Side-chain chemistry on the helical face of a STAS domain protein

The target is a STAS domain-containing protein from an unclassified Sphingomonas, and the stretch studied here may be one domain of a longer chain. STAS domains are best known from bacterial anti-sigma factor antagonists and from sulfate transporters.

Target sequence: MNRNRFGVINLSPLSPDLGTDGGYMATEIRTAEAVTIQSVADLHAELSDGLAAGADIVIDASPIRAADLSFVQLVTAARIEAERRGTALTLAQPANAVLTALLDRAGFTAQPDPASAHFWFHGECPR

The binder is a minibinder of 65 residues, and its first two helices face the target. No experiment stands behind what follows: the structures and the verdicts on binding are all computed, none measured.

Starting binder sequence, the first template: MSLKEIYVKVLVDTVENFLEKIKVKDIDEDFRKEMLESLKNSIKYVEEYEELLEEVKEYIKILEQ

Predicted complex (target, then binder):
């Protein structure tokens, strides 16, 4: 290790992230009120585009008044892909009452792993 | 791996969990109808992966009984 690389400040190696502006991209995706087969394809395209662009994605699912498992499956798939790419995928708001009921019936609330509880409920699992 | 391929894996895992933990007789009628519609829509959405969907189709047949 070349000790003169650090100049007069030679503590531990430091991150060279001074003034980085290229490491952050974010997009917000607002769901339809009904996320079923017709609207899930649109959501898929938005998620796919955001993931391919390397963007952090924030989903606003607060408009949801009707959803089925296709929404949960699609979001779960997007979470897996985001993790693989090293990007963030988050909800803008914790799951609303409609989405919470769906997650509960599908068995997501019984013993959710901590990451899923954080994603869907921001750490406040409804049990 | 594409988002659709990951979706298929998530769908199959969900159905496997239902087959192991939730008996059809323990599902209320409203949930059964909603689940059946959801699974049929999911199959249509990823129909190009039909050969990976056998367990999903099996569960659909069970729900239709």
């Amino acid at each position: 290790m070349n000790r003169n690389r650090f100049g007069v400040i030679n503590l531990s190696p430091l991150s060279p992230d001074l003034g980085t502006d290229g490491g952050y991209m974010a997009t917000e995706i607002r769901t339809a009120e009904a996320v079923t087969i017709q609207s899930v394809a649109d959501l898929h395209a938005e998620l796919s585009d955001g993931l391919a662009a390397g963007a952090d994605i924030v989903i606003d699912a607060s408009p949801i008044r009707a959803a089925d498992l296709s929404f949960v499956q699609l979001v779960t798939a997007a979470r897996i892909e985001a993790e693989r790419r090293g990007t963030a995928l988050t909800l803008a708001q914790p799951a609303n009452a409609v989405l919470t009921a769906l997650l509960d019936r599908a068995g997501f609330t019984a013993q959710p792993d901590p990451a899923s509880a954080h994603f869907w409920f921001h750490g406040e699992c409804p049990r | 791996m594409s988002l659709k391929e990951i979706y298929v894996k998530v769908l199959v895992d969900t159905v496997e969990n239902f087959l192991e933990k939730i008996k059809v007789k323990d599902i209320d009628e409203d949930f059964r109808k909603e689940m059946l519609e959801s699974l049929k829509n999911s199959i249509k959405y990823v129909e190009e992966y039909e050969e990976l969907l056998e367990e999903v189709k099996e569960y659909i047949k069970i729900l239709e009984q």

The site is built mostly from three helical stretches of the target, around His44 to Leu51, Leu69 to Arg84 and Leu102 to Ala106, with Ile37, Asp68, Gly107 and Phe108 in loops beside them. It mixes oily patches (Leu51, Leu69, Leu74, Ala77, Ile80, Ala106) with polar groups (His44, Ser70, Gln73) and charges (Asp68, Glu81, Arg84, Arg105). In the starting model, the binder's first helix lays Leu3, Ile6, Tyr7 and Val10 along the target's 44 to 51 and 70 to 81 stretches. Its second helix brings Phe31 and Glu34 to the target's Arg105, and Asn41 and Tyr45 to the target's Ile37.

The first variant carries two swaps in the second helix, Asn41 to Lys and Tyr45 to Asp. The calculation disfavors the pair, so the template stays as it is. In the template, Asn41 rests against the target's Ile37, while Tyr45 covers Ile37, Ala41 and His44 of the target and hydrogen-bonds to His44. The model cannot place either new side chain dependably. A likely reason is that a short acid cannot replace the broad ring of Tyr45, but the two swaps are not separated here.

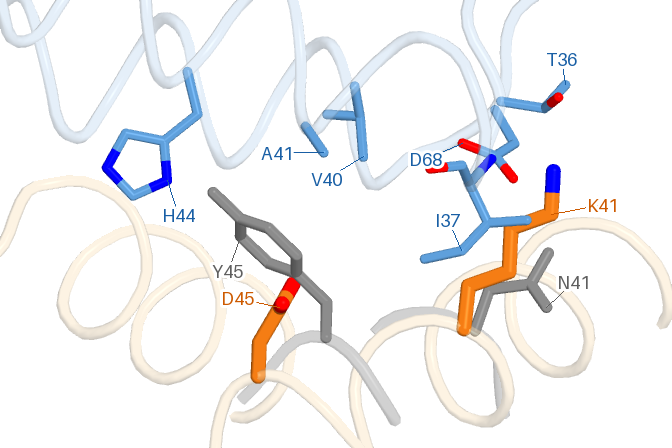
Asn41 to Lys and Tyr45 to Asp, laid onto the earlier design's pose, with the old side chains gray, the new ones orange and target residues including Ile37, Val40, Ala41 and His44 blue. Only one of the repeated predictions is pictured each time, with dashes for its possible hydrogen bonds; only those that persist from model to model count as bonds in the text.

Next comes a single swap at the same second-helix position, Asn41 to Leu. This variant too is disfavored, and the template is kept. Leu41 still touches the target's Ile37, so the direct contact survives. Elsewhere, Phe31 gains the target's Leu69, but Ser38 loses Asp68 and Tyr45 loses its hydrogen bond to His44. Leu cannot offer the polar amide of Asn, which may matter, though the contacts at position 41 do not show how.

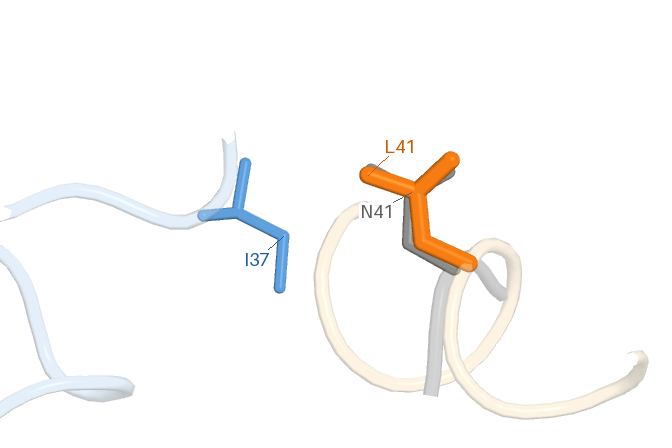
Asn41 to Leu beside the target's Ile37, with the old binder laid onto the new pose.

On the first helix, the next variant makes the swap Ile6 to Leu. The calculation sees no clear difference, and the template does not change. Ile6 lies against the target's Ala77, Ile80 and Glu81, and Leu6 meets the same three residues. The two side chains are equally oily and nearly equal in size, which probably explains the even result.

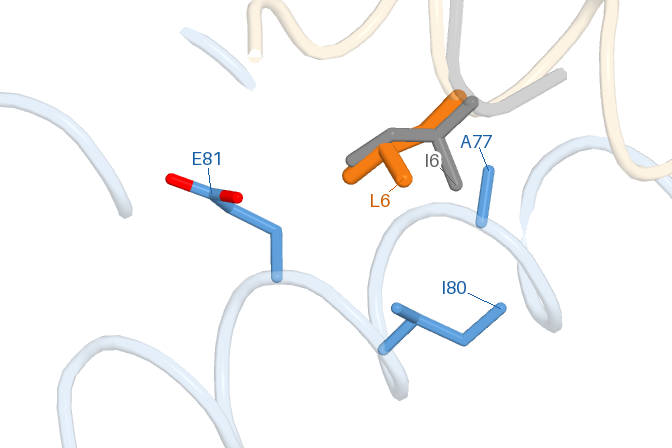
Ile6 to Leu against the target's Ala77, Ile80 and Glu81.

Position 41 is changed again, now by the swap Asn41 to Arg. The variant is disfavored, and the template stands. Arg41 keeps the contact with the target's Ile37, Phe31 again picks up Leu69, and Ser38 again lets go of Asp68. The long, charged side chain gains no partner of opposite charge in the model, so its charge probably brings little in return for the lost amide.

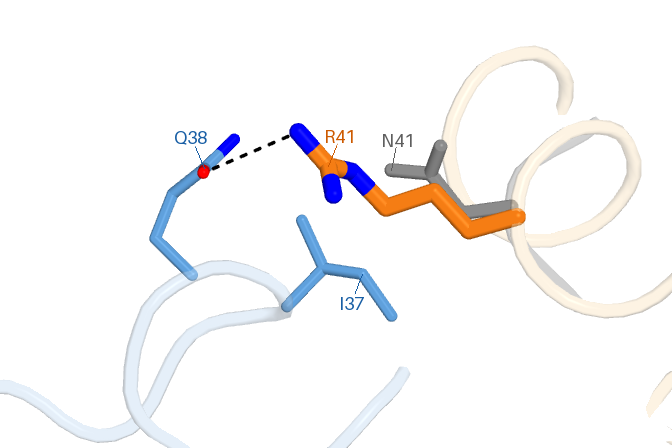
Asn41 to Arg near the target's Ile37 and Gln38, with the old binder laid onto the new pose.

Two first-helix swaps arrive together in the next variant, Ile6 to Arg and Leu11 to Val. The combination is favored by the calculation and becomes the new template. Arg6 still lies along the target's Ala77, Ile80 and Glu81, and adds a salt bridge to Glu81, although it also sits near the like charge of Arg84. Val11 rests against the target's Gln73, which Leu11 only grazed. On the second helix, Glu34 gains a hydrogen bond to the backbone of Leu69, while Tyr45 loses its hydrogen bond to His44. The new salt bridge is a plausible source of the gain, but nothing here divides the credit between the two swaps.

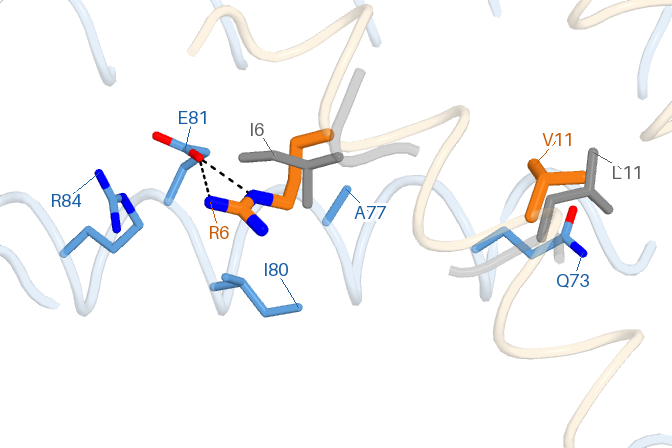
Ile6 to Arg and Leu11 to Val, with the target's Gln73, Ala77, Ile80, Glu81 and Arg84.

Attention moves to the second helix with the swap Glu34 to Gly. It is disfavored, and the template remains. Glu34 forms a salt bridge with the target's Arg105, hydrogen-bonds to the backbone of Leu69 and lies beside Asp68. Gly34 has no side chain and holds no lasting contact with the target. The loss of the negative charge opposite Arg105 is the likely cost.

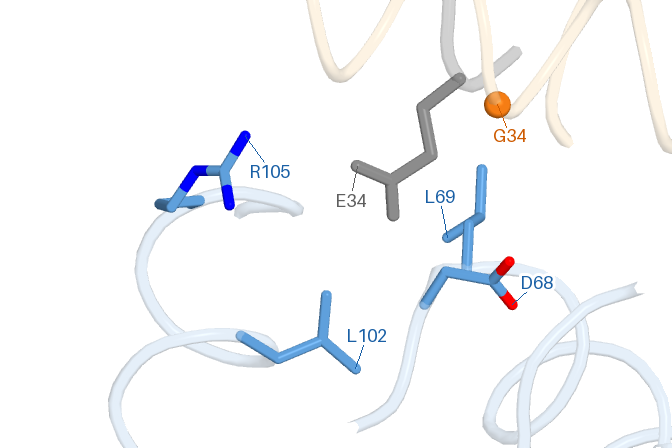
Glu34 to Gly, with the target's Asp68, Leu69, Leu102 and Arg105.

The next variant combines three swaps: Lys4 to Met and Phe18 to His on the first helix, and Ser38 to His on the second. Together they are favored, and they are carried forward as the template. Met4 covers the target's His44 as Lys4 did, without the charge. Phe18 only skimmed Arg105 and Ala106, and His18 makes no lasting contact. The largest local change is at position 38, where Ser hydrogen-bonded to Gln73 and His now lies against Ile37, Asp68, Leu69 and Ser70. That broader contact may help, but the three swaps were not tried apart.

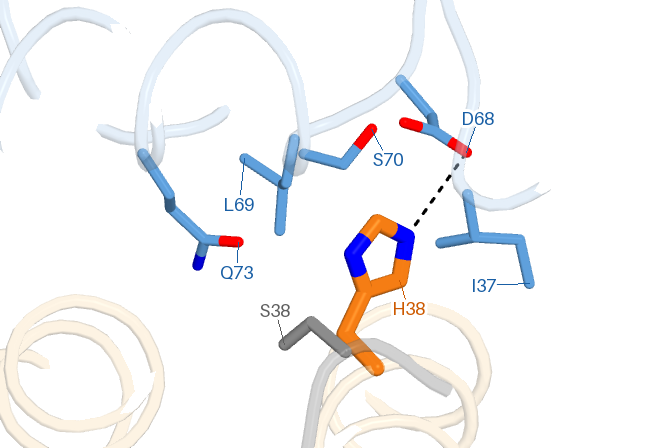
Ser38 to His among the target's Ile37, Asp68, Leu69, Ser70 and Gln73.

Two large aromatic residues enter next, through Val11 to Tyr on the first helix and Asn41 to Trp on the second. The calculation strongly disfavors this variant, and the template is unchanged. Both newcomers touch more of the target: Tyr11 reaches Leu69 as well as Gln73, and Trp41 reaches Val40 as well as Ile37. Meanwhile His38 loses its contacts with Asp68 and Leu69. The added bulk may disturb the neighboring fit, but the pair leaves open which swap is responsible.

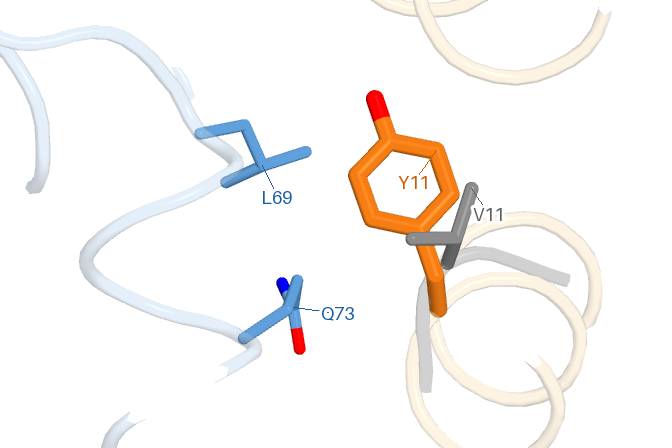
Val11 to Tyr beside the target's Leu69 and Gln73.

A single swap follows on the second helix, Glu37 to Thr. It scarcely registers in the calculation, and the template is kept. Glu37 leans on the target's Ile37, whereas the shorter Thr37 only brushes it. Glu37 has no charged partner on the target in this model, so little seems to be lost with its charge.

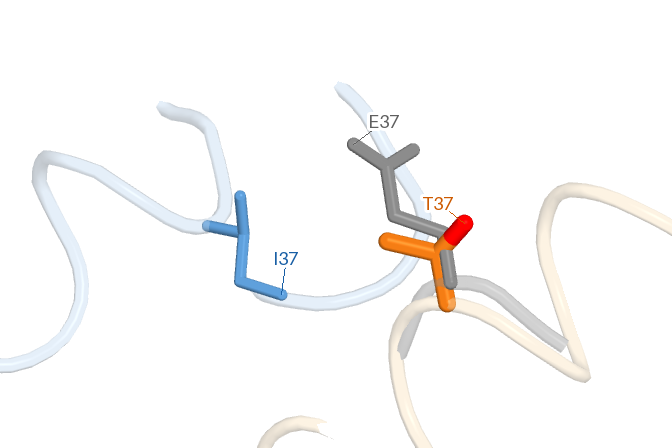
Glu37 to Thr beside the target's Ile37.

Position 34 is revisited with the swap Glu34 to Arg, which reverses the charge. The variant is strongly disfavored, and the template holds. Glu34 has its salt bridge with the target's Arg105 and its hydrogen bond to the backbone of Leu69, and these outweigh, it seems, its closeness to the acidic Asp68. Arg34 settles on no part of the target, and Phe31 loses Leu69 and Ala106. A positive charge facing Arg105 is probably repelled by it.

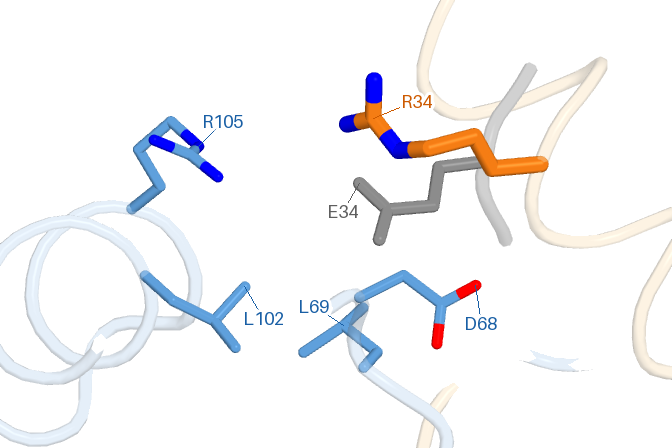
Glu34 to Arg, with the target's Asp68, Leu69, Leu102 and Arg105.

On the first helix, the next variant has the swap Asp13 to Asn. It is neutral in the calculation, and the template stays. Neither side chain makes a lasting contact with the target, so removing this charge would be expected to matter little at the interface.

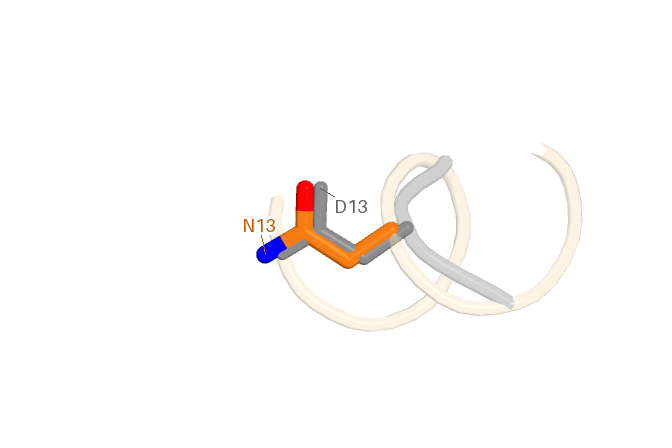
Asp13 to Asn, with no target residue close enough to be drawn.

Two second-helix acids change together in the next variant, Glu34 to Tyr and Glu37 to Tyr. This double swap is strongly disfavored and is not kept. Glu34 gives up its salt bridge with the target's Arg105, and Glu37 its contact with Ile37. The model finds no reliable position for either ring. Tyr has no negative charge to offer Arg105, which is a likely part of the penalty, though the two swaps cannot be told apart.

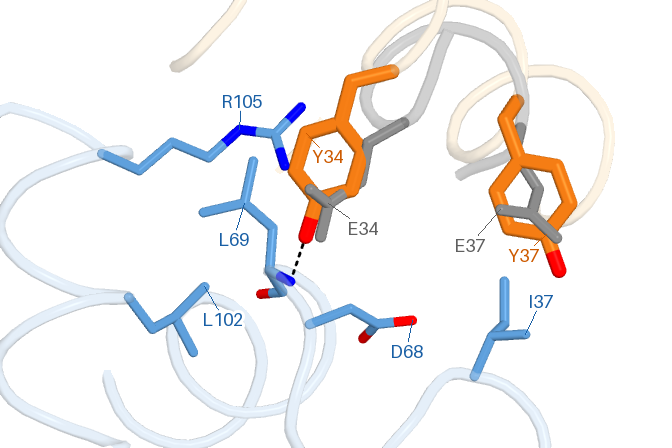
Glu34 to Tyr and Glu37 to Tyr, with the target's Ile37, Asp68, Leu69, Leu102 and Arg105.

The swap Met35 to Leu, also on the second helix, makes the next variant. It is favored by the calculation and becomes the template. The direct contact hardly changes, since both side chains only graze the target's Leu69. Around it, His38 gains a hydrogen bond to Gln73 and Tyr45 gains one to the backbone of Ile37, while Glu34 loses its hydrogen bond to the backbone of Leu69. These shifts point both ways and do not settle why Leu does better.

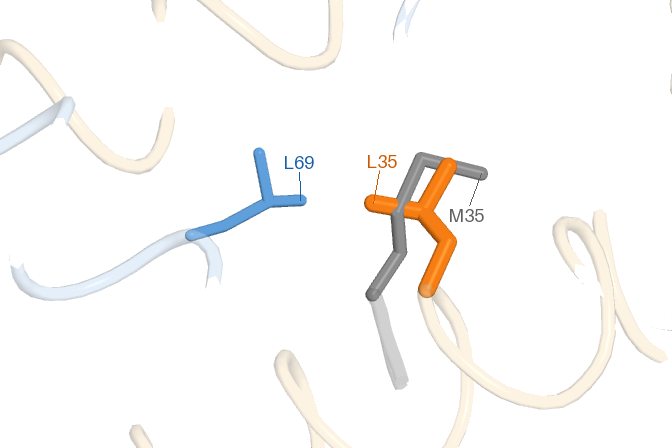
Met35 to Leu near the target's Leu69.

Further along the second helix, the next variant has the swap Ser42 to Asp. It is strongly disfavored, and the template is retained. Ser42 is small and just grazes the target's Ile37. Asp42 has no dependable position in the model. A charged acid beside an oily side chain is a poor match, which may account for the result.

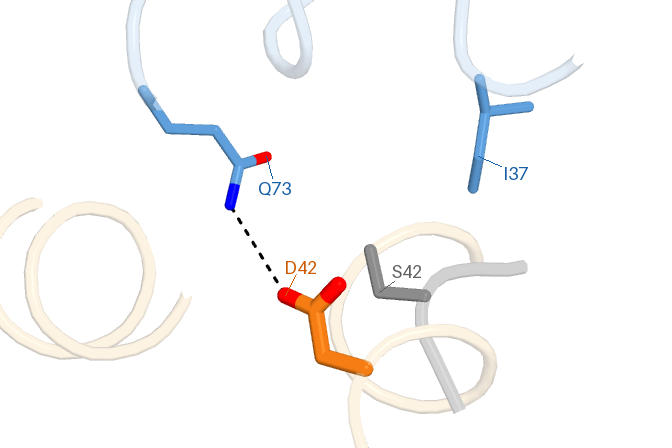
Ser42 to Asp near the target's Ile37 and Gln73.

Back on the first helix, the swap is Thr14 to Ile. The calculation favors it, and this variant is the new template. Thr14 hydrogen-bonds to the target's Gln73. Ile14 gives that up and lies against Ala106 and Phe108. Tyr7 also gains hydrogen bonds to Ser70 and, through its own backbone, to Gln73, while His18 gains one to the backbone of Arg105. An oily side chain suits the oily pair at 106 and 108, which probably repays the lost polar contact.

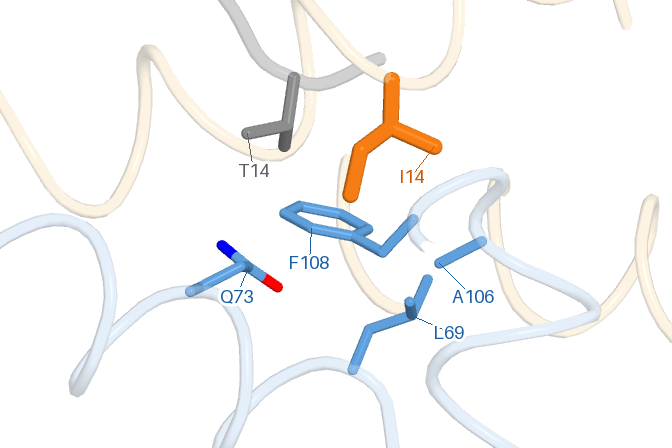
Thr14 to Ile, with the target's Leu69, Gln73, Ala106 and Phe108.

The next variant tests the start of the second helix with the swap Phe31 to Thr. It is strongly disfavored, and the template is untouched. Phe31 spreads over the target's Leu69, Arg105 and Ala106, whereas Thr31 has no lasting contact with the target. Tyr7 also loses both of its recently gained hydrogen bonds. The small side chain most likely leaves uncovered an oily surface that the ring had filled.

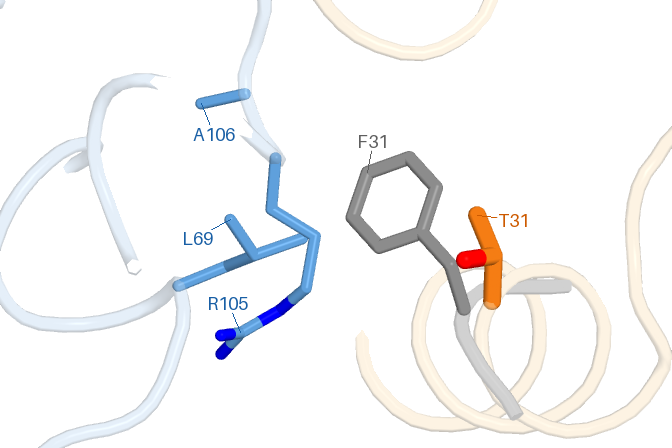
Phe31 to Thr, with the target's Leu69, Arg105 and Ala106.

The swap Glu37 to Thr is then tried again, on a template that now has Leu35 and Ile14. This time the calculation favors it, and it is carried forward. The local picture is the same as before: Glu37 leans on the target's Ile37, and Thr37 only brushes it. The contacts do not explain why a swap that was neutral earlier is now favored. The changed surroundings may play a part.

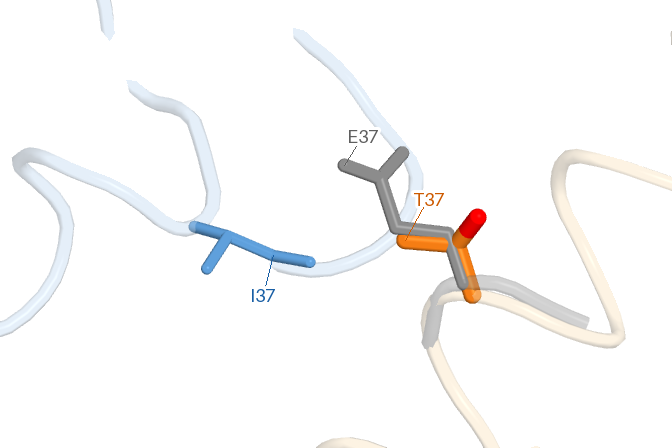
Glu37 to Thr beside the target's Ile37, on the later template.

This last variant is the overall best, and the calculation strongly favors it over the starting design. It differs from the start by Met4, Arg6, Val11, Ile14, His18, Leu35, Thr37 and His38.

Final binder sequence: MSLMERYVKVVVDIVENHLEKIKVKDIDEDFRKELLTHLKNSIKYVEEYEELLEEVKEYIKILEQ

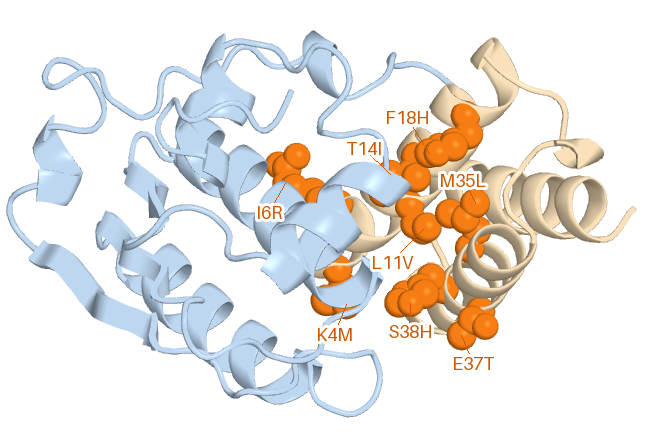
The whole final complex, with the target pale blue, the binder pale orange and the side chains that differ from the start shown as orange spheres.

What this target wants from a binder, as far as the predictions go, is an oily frame with a few well-placed polar and charged groups. At the target's Leu69, Arg105 and Ala106, they favor a large aromatic residue at position 31, and the small Thr does badly there. Beside it, position 34 calls for an acid to pair with the target's Arg105. Gly is disfavored, Arg more strongly so, and Tyr fails in company with a second Tyr at 37.

Position 14 favors an oily side chain such as Ile against the target's Ala106 and Phe108. Position 35 favors Leu over Met, for reasons the contacts leave unclear. Near the target's Ile37, Asn41 is best left alone: Leu and Arg are disfavored singly, and Lys and Trp in pairs with other swaps. An acid at 42 is also to be avoided. Thr at 37 ranges from neutral to favored, depending on the rest of the binder.

Other lessons are less certain because swaps came together. Arg6, which reaches the target's Glu81, arrived with Val11, while Ile and Leu at position 6 are hardly distinguishable. Met4, His18 and His38 were favored as a set, with His38 making the broadest contact. Tyr at 11 and Asp at 45 appear only in disfavored pairs, so they are cautions more than rules. Leu3, Tyr7 and Val10 were never varied, but they line the first helix's contact with the target in the final model and are sensible to keep. Position 13 makes no lasting contact, and the choice between Asp and Asn there appears free.